Designing a nanobody against a DUF86 domain-containing protein

The target is a DUF86 domain-containing protein from the archaeal family Sulfolobaceae. Its site is mostly helical, with a largely hydrophobic patch lying between a short loop and a cluster of charged side chains.

Target sequence: MVFWDNYRLVELGTKVSLEEFINNKELKEKVKRGIRGLYEDVINEVERCIGKRDEEAIWDLAKSGKISPNNIQEFLDIISMAKNIDKIDDIILYGMLVRIMEDLEELYINLKC

Starting nanobody: EVQLVESGGGVVQPGGSLRLSCAASGFTIRRYIMSWVRQAPGKGPEWVSSIFPHGDTTLYADSVKGRFTISRDNSKNTLYLQMNSLRPEDTALYYCAKEKPLSPGDYDYSSQGTLVTVSS

This is the structural model for those sequences.
Amino acid sequence: MVFWDNYRLVELGTKVSLEEFINNKELKEKVKRGIRGLYEDVINEVERCIGKRDEEAIWDLAKSGKISPNNIQEFLDIISMAKNIDKIDDIILYGMLVRIMEDLEELYINLKC
Amino acid sequence: EVQLVESGGGVVQPGGSLRLSCAASGFTIRRYIMSWVRQAPGKGPEWVSSIFPHGDTTLYADSVKGRFTISRDNSKNTLYLQMNSLRPEDTALYYCAKEKPLSPGDYDYSSQGTLVTVSS
């Protein structure tokens, strides 16, 4: 999957209210699939560029200025969510969609190797 | 650094109205769930209302539903709580908070609070 196809899947969740999101199983599954894909696309590129993935990579990315130190915890939370996507409460999932999209997009675009 | 600074508290008679403001700096409120929390004398914190970054989604505690309205102005990076039809039981210290990701009801940052007193 290309990054932007996965981005559009997640974006579907931001176009509806919380009630609509909670009550639409098909939409939730599309959003979750999008999040898994976005995460894999970004973390595979990070691994290709710096030789590390997941939590270890976040610390190195902050040291190198690829992400702001103020956002370290946000990225660690995104990793945790992606790894446990099927166990995440629907309200938590919905509340994080914009952060997931914007943080991962910013990293994906700014990652240069 | 991150700061949340609230204002608009005061003394008002039952049935009156107040509007609370919470100005944020050090982060952009647009991307986060923002909340109002209150703490009455001798009680623990009580969640009042939250506003989501999308979907036109706002949530309210049953005790304030229909009387309070949460809103935000992203251009001013400011959160608001319009409180109408105030009752003595609404008397509390009110503060705004940025919700901690993955932990609803836990807050990364909160303001010091502004006192609202509703008495005849």

Residues are numbered sequentially along each chain, without an antibody scheme. All structures and binding outcomes here are computational estimates, and none has been measured. Each candidate is made from and compared with the best design so far, called the reference.

The first candidate is I33N/H54Q. In the starting nanobody, I33 of the first binding loop, CDR1, rests on target G95. H54 of CDR2 lies against target T14, Y94 and V98, hydrogen bonding to the side chain and backbone of Y94. Predicted affinity rises sharply, and this becomes the reference. N33 only grazes G95, while Q54 keeps the histidine's neighbors and its backbone bond. Binder T57 loses a bond to the backbone of target L18. These contacts do not explain the gain, and this pair alone cannot tell us which mutation is responsible.

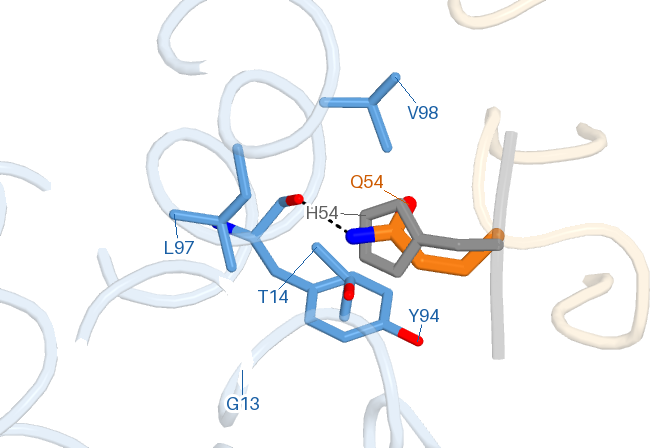
H54Q beside target T14, Y94 and V98, with the old side chain in gray, the new one in orange and target residues in blue. Each close-up shows one of several predicted models, with close polar atoms joined by dashes; the text follows the consensus of the predictions, so the two can differ.

Q54M/T57H changes that glutamine along with T57, which touches target L18 and hydrogen bonds to Y94. The candidate ranks far lower. It yields no reliable model of the complex, so we can only infer causes: methionine lacks glutamine's hydrogen-bonding amide, and histidine may be too bulky at position 57.

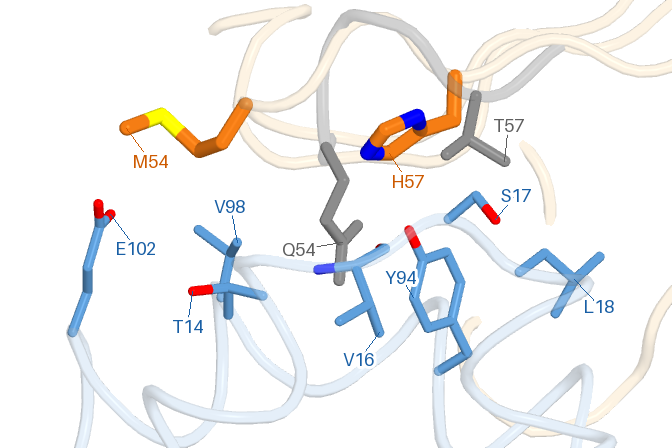
Q54M/T57H with target T14, L18, Y94 and V98.

T28R/T57S replaces the same threonine beside target L18 and Y94, together with binder T28, which has no lasting contact with the target. Computed binding goes up, and both mutations are carried forward. R28 also finds no steady partner. S57 keeps the bond to Y94 and exchanges packing against L18 for a hydrogen bond to its backbone. Dropping a methyl group may let the hydroxyl settle better, although arginine's charge could also help near an acidic surface.

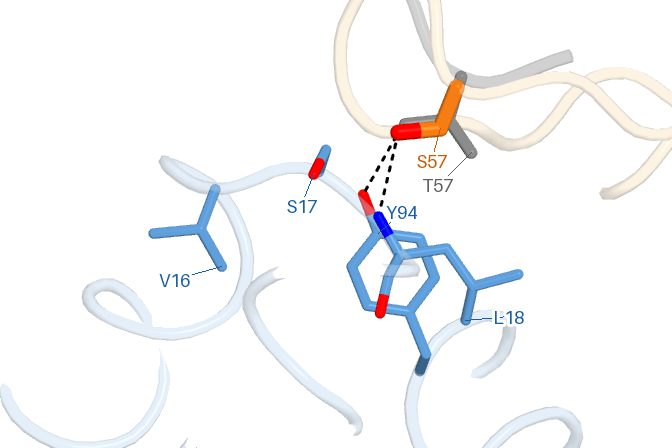
T57S with target V16, S17, L18 and Y94.

G55N adds a side chain at a CDR2 glycine that makes no consistent target contact. It ranks higher and becomes the reference. N55 rests against V16 in the target's loop and hydrogen bonds to its backbone. Loops often leave backbone groups free, and a short amide seems well placed to use one here.

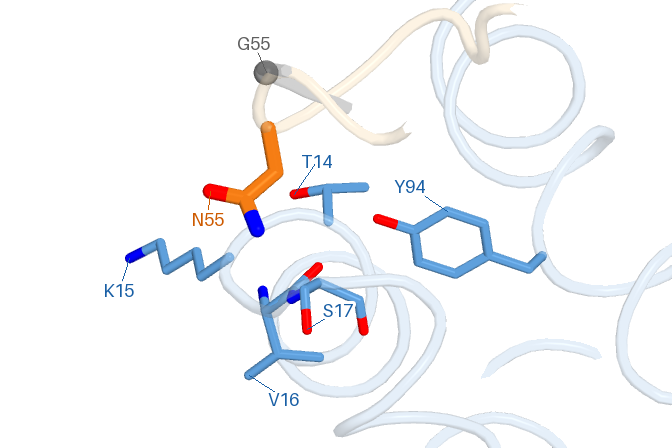
G55N with target T14, K15, V16 and S17.

Q54H restores the original histidine where glutamine touches target T14, Y94 and V98. Predicted affinity falls. H54 keeps those neighbors and reaches L97, but lacks the bond to the Y94 backbone. This single change supports glutamine in the current setting, perhaps because its flexible amide fits more easily than a rigid ring.

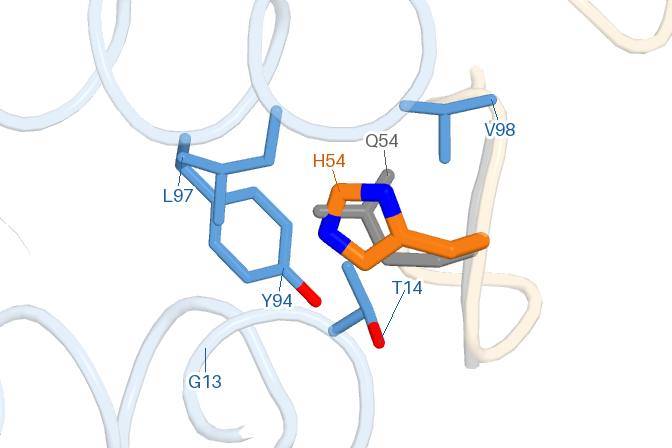
Q54H with target T14, Y94, L97 and V98.

Y32E alters a CDR1 tyrosine that lies against target E74 and R99 and hydrogen bonds to E74. Computed binding goes down steeply. E32 forms a salt bridge with R99 but also puts negative charge close to E74, and binder N55 loses its bond to target V16. Repulsion and the loss of ring packing probably outweigh the new ion pair.

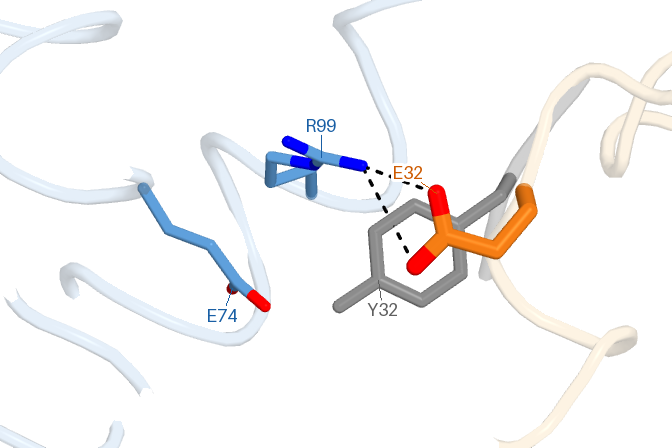
Y32E with target E74 and R99.

R31L/L59D acts on both ends of the interface. Binder R31 forms salt bridges with target E74, E102 and D103 and leans on R99, while binder L59 touches target L18 and I91. The pair ranks far worse, with no dependable placement on the target. Either mismatch could be responsible, since leucine cannot pair with acids and aspartate is a poor partner for hydrophobic side chains.

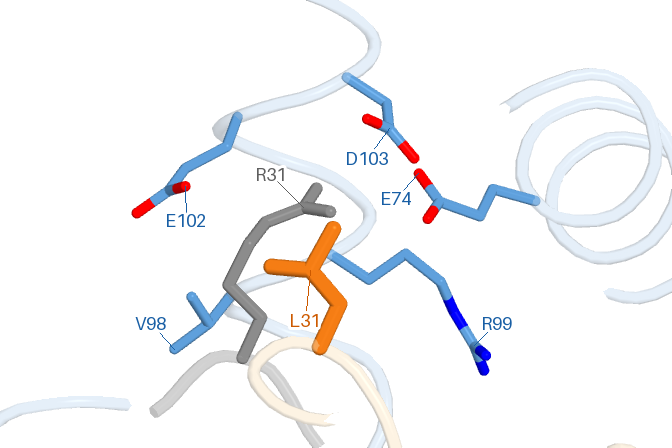
R31L with target E74, R99, E102 and D103.

In Y32H/P104F, the tyrosine beside target E74 and R99 changes along with a CDR3 proline that touches target I92. These mutations are expected to reduce affinity. H32 hydrogen bonds to R99 but no longer engages E74, and F104 contacts target I91 in place of I92. The cost may come from losing tyrosine's contacts, from losing proline's restraint on the loop, or from both.

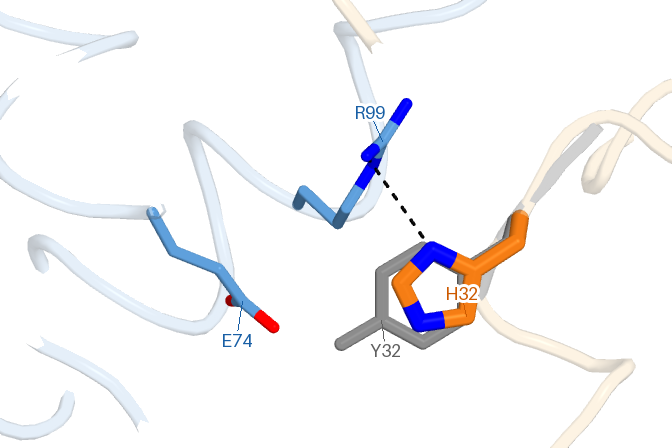
Y32H with target E74 and R99.

S57P/P101K replaces the serine bonded to target L18 and Y94 and a CDR3 proline resting on target M96 and R99. Predicted affinity falls a long way, and the bound arrangement is uncertain. Proline has no hydroxyl to maintain serine's bonds, and lysine could bring positive charge near R99, but we cannot separate these possibilities.

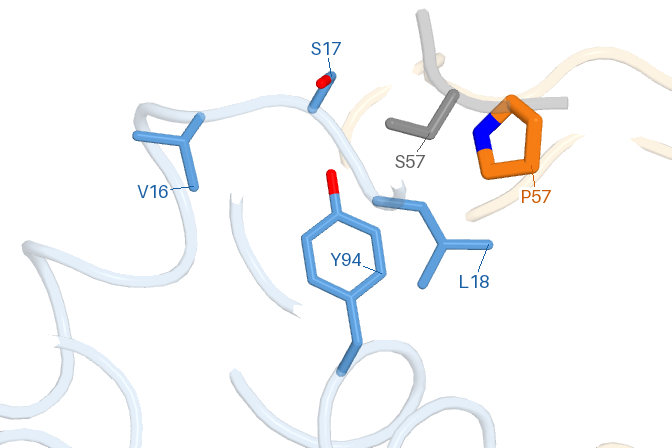
S57P with target S17, L18 and Y94.

Q54H/N55P changes the adjacent amides that bond to the backbones of target Y94 and V16. This candidate ranks lower. H54 touches only V98, and P55 stays against V16 without a hydrogen bond. Losing the backbone bonds is a plausible cause, though Q54H is unfavorable by itself and proline's share is unknown.

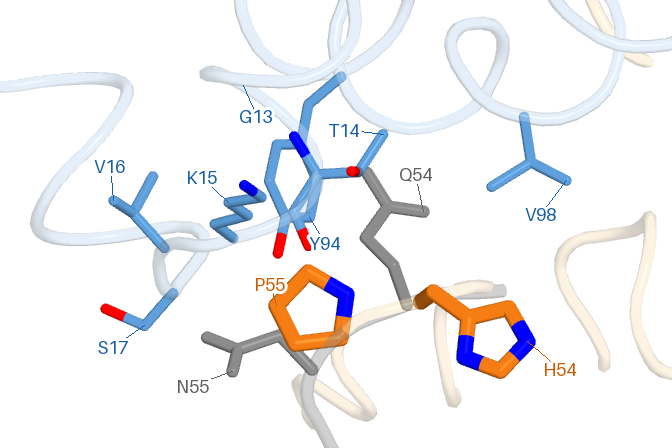
Q54H/N55P with target T14, V16, Y94 and V98.

R31H places histidine where arginine pairs with target E74, E102 and D103. Computed binding goes down markedly. H31 hydrogen bonds to E74 and E102 and still touches R99, and binder R28 now pairs with D103. Some CDR2 contacts also disappear, including the bond from N55 to target V16. A shorter, mostly neutral side chain appears to be a poor substitute in this acidic cluster, even with R28 helping.

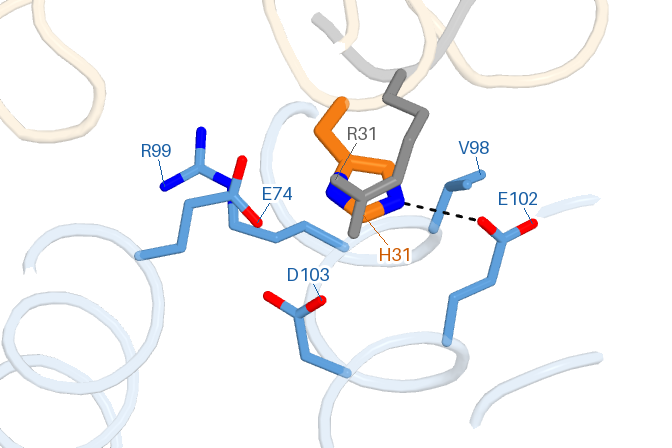
R31H with target E74, R99, E102 and D103.

F52W/S57Q enlarges two CDR2 residues. F52 sits on target L18, I91, Y94 and G95, and S57 bonds to L18 and Y94. The result ranks much lower. W52 keeps the same neighbors, and Q57 keeps the L18 backbone bond but loses the bond to Y94. Farther away, binder R31 loses its salt bridge with target E74, and binder L59 leaves L18. The added bulk may shift the whole nanobody.

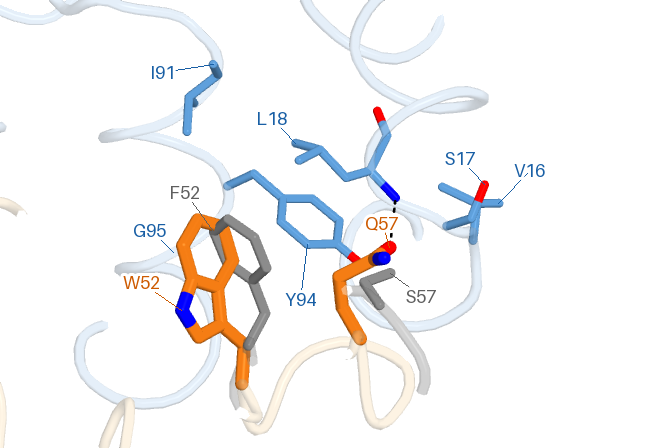
F52W/S57Q with target L18, I91, Y94 and G95.

Q54H/N55G returns the amides facing target Y94 and V16 to their starting identities. Predicted affinity falls. H54 is well hydrogen bonded to Y94 this time, while G55 merely brushes the target's loop and its surroundings. The missing V16 bond probably matters. Notice that histidine candidates trail the reference with or without bonds to Y94, so those bonds alone do not predict the ranking.

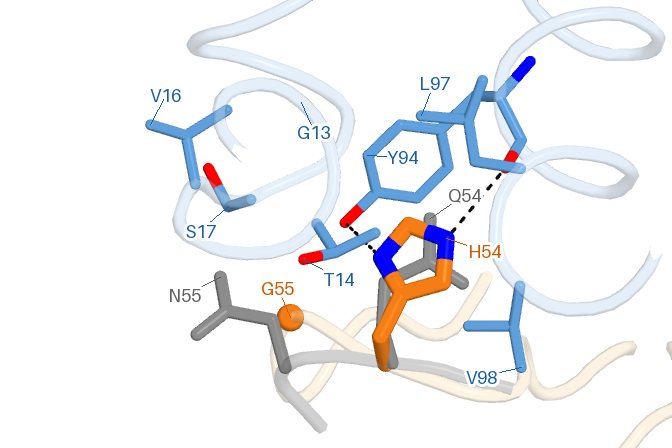
Q54H/N55G with target T14, V16, Y94 and V98.

S57Q by itself replaces the small hydroxyl side chain linking the target's L18 backbone and Y94. It ranks far worse, and no trustworthy pose emerges. Glutamine is probably too long for this space. Because this mutation is enough for a large drop, the earlier pair tells us little about F52W.

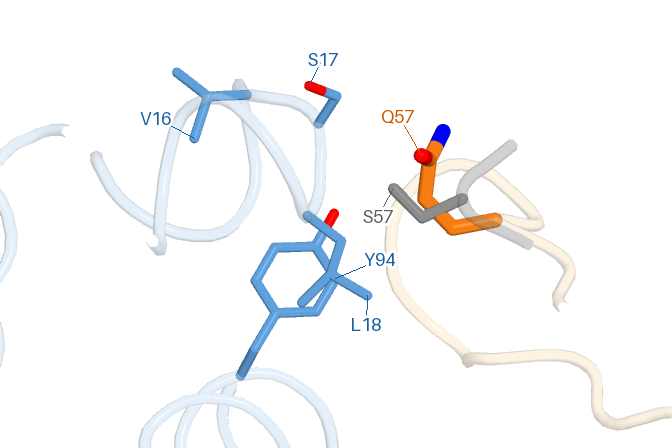
S57Q with target V16, S17, L18 and Y94.

L102I moves the branch point of a CDR3 side chain that touches target D77. The mutation is expected to reduce affinity. I102 keeps D77 and adds target I92, so the contacts offer no clear explanation. Branching next to the backbone may suit this loop less well.

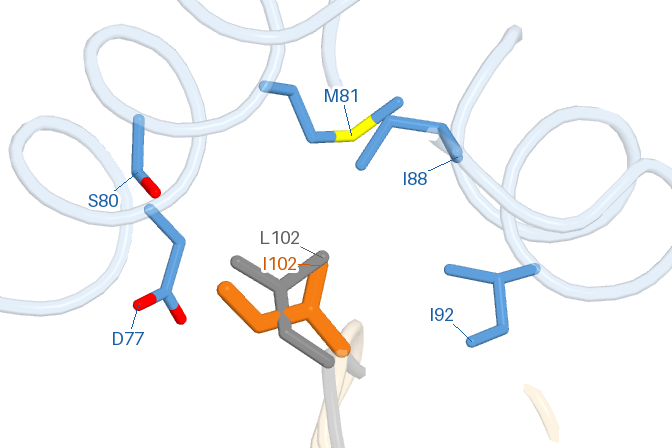
L102I with target D77, M81 and I92.

R31K swaps one positive residue for another opposite target E74, E102 and D103. Computed binding goes down. K31 retains only the salt bridge to D103. The loss is milder than with histidine, which suggests that charge helps, but lysine's compact ammonium group seems unable to span the acids as arginine's broad guanidinium does.

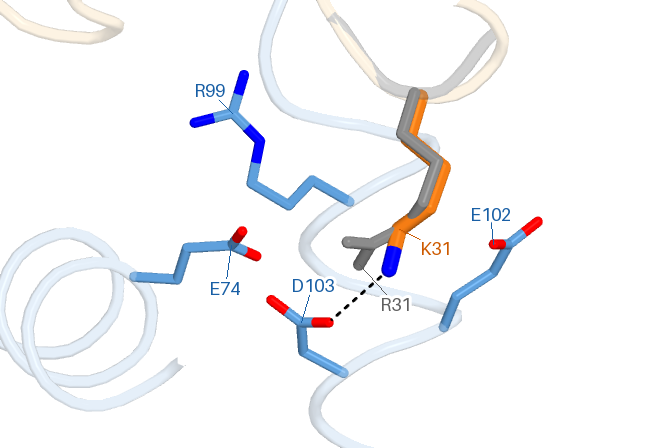
R31K with target E74, R99, E102 and D103.

R31T puts a short polar residue in place of the arginine facing those same acids. Predicted affinity falls sharply. T31 touches target V98, R99 and E102 and hydrogen bonds to R99. Binder N33 gains a bond to the target's G95 backbone, while F52 loses target I91 and N55 loses its bond to target V16. The new neutral contacts apparently cannot replace the salt bridges.

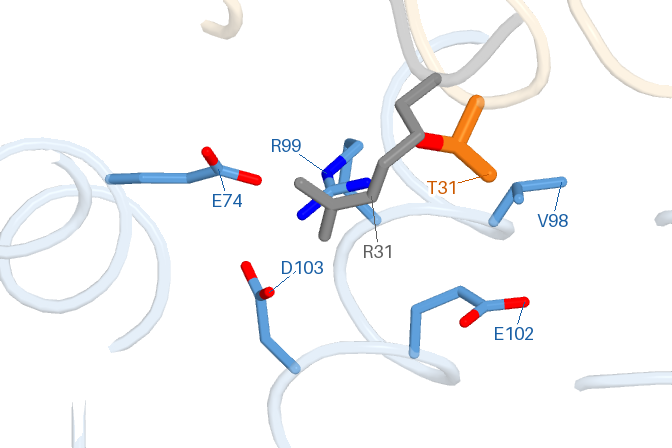
R31T with target E74, V98, R99, E102 and D103.

N33S shortens a CDR1 residue that just skims target G95. It ranks lower. S33 hydrogen bonds to the G95 backbone, while binder N55 gains a bond to the backbone of target T14 and loses its packing against V16. The contacts leave the cause unclear, and extra hydrogen bonds evidently do not guarantee a better prediction.

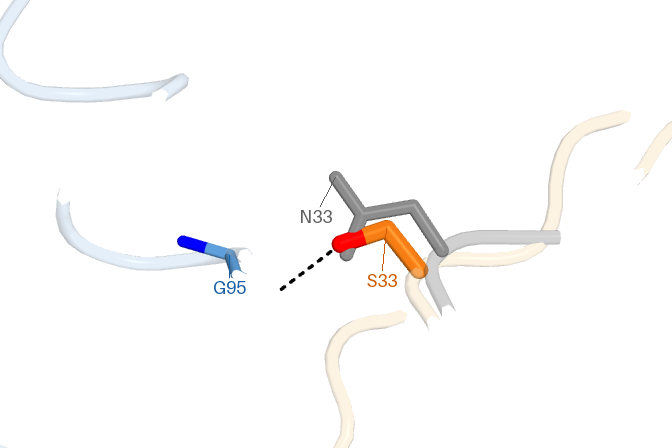
N33S with target G95.

Y32Q/F52D replaces the tyrosine against target E74 and R99 and the phenylalanine against target L18, I91, Y94 and G95. Computed binding goes far down, and the complex cannot be modelled with confidence. Both aromatic surfaces are gone, and burying aspartate on the hydrophobic patch would probably be costly, though neither mutation is tested alone.

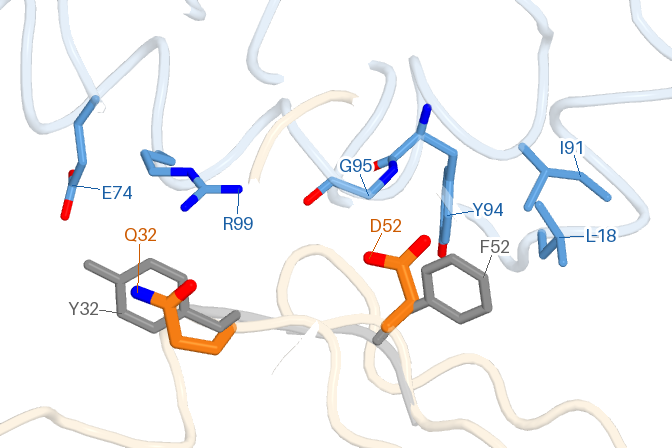
Y32Q/F52D laid onto the reference's pose, with target L18, E74, I91, Y94, G95 and R99.

The best design is therefore the reference carrying T28R/I33N/H54Q/G55N/T57S. It ranks far higher than the starting nanobody, and its interface is predicted with confidence.

Final nanobody: EVQLVESGGGVVQPGGSLRLSCAASGFRIRRYNMSWVRQAPGKGPEWVSSIFPQNDSTLYADSVKGRFTISRDNSKNTLYLQMNSLRPEDTALYYCAKEKPLSPGDYDYSSQGTLVTVSS

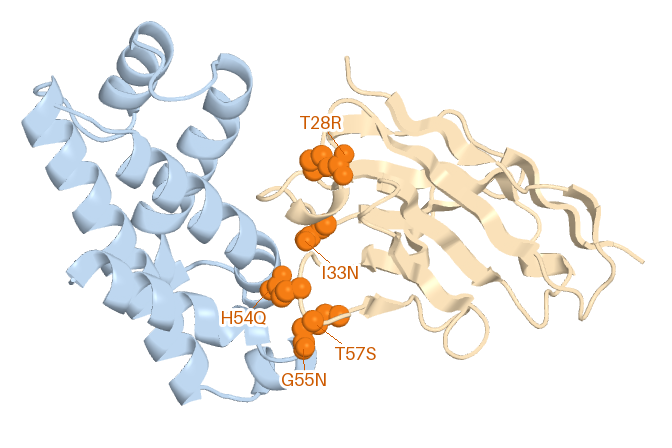
The whole final complex, with the target in pale blue, the binder in pale orange and side chains that differ from the start as orange spheres.

At the charged end of this site, the predictions favor arginine at binder position 31, spanning target E74, E102 and D103, and tyrosine at 32, against target E74 and R99. Binder R30 also pairs with target E102, though it is never varied. The hydrophobic patch is covered by binder F52, P53 and L59, with P101, L102 and P104 adding packing from CDR3. Leucine is preferred to isoleucine at 102, while the individual importance of the others remains untested.

Around target Y94 and the nearby loop, the predictions favor neutral polar side chains sized to reach the target's backbone: glutamine at binder position 54, asparagine at 55 and a residue as small as serine at 57. Asparagine also ranks above serine at 33. They argue against replacing binder R31, putting an acid beside target E74 or adding bulk at 57, and, less directly, against placing charge on the hydrophobic patch.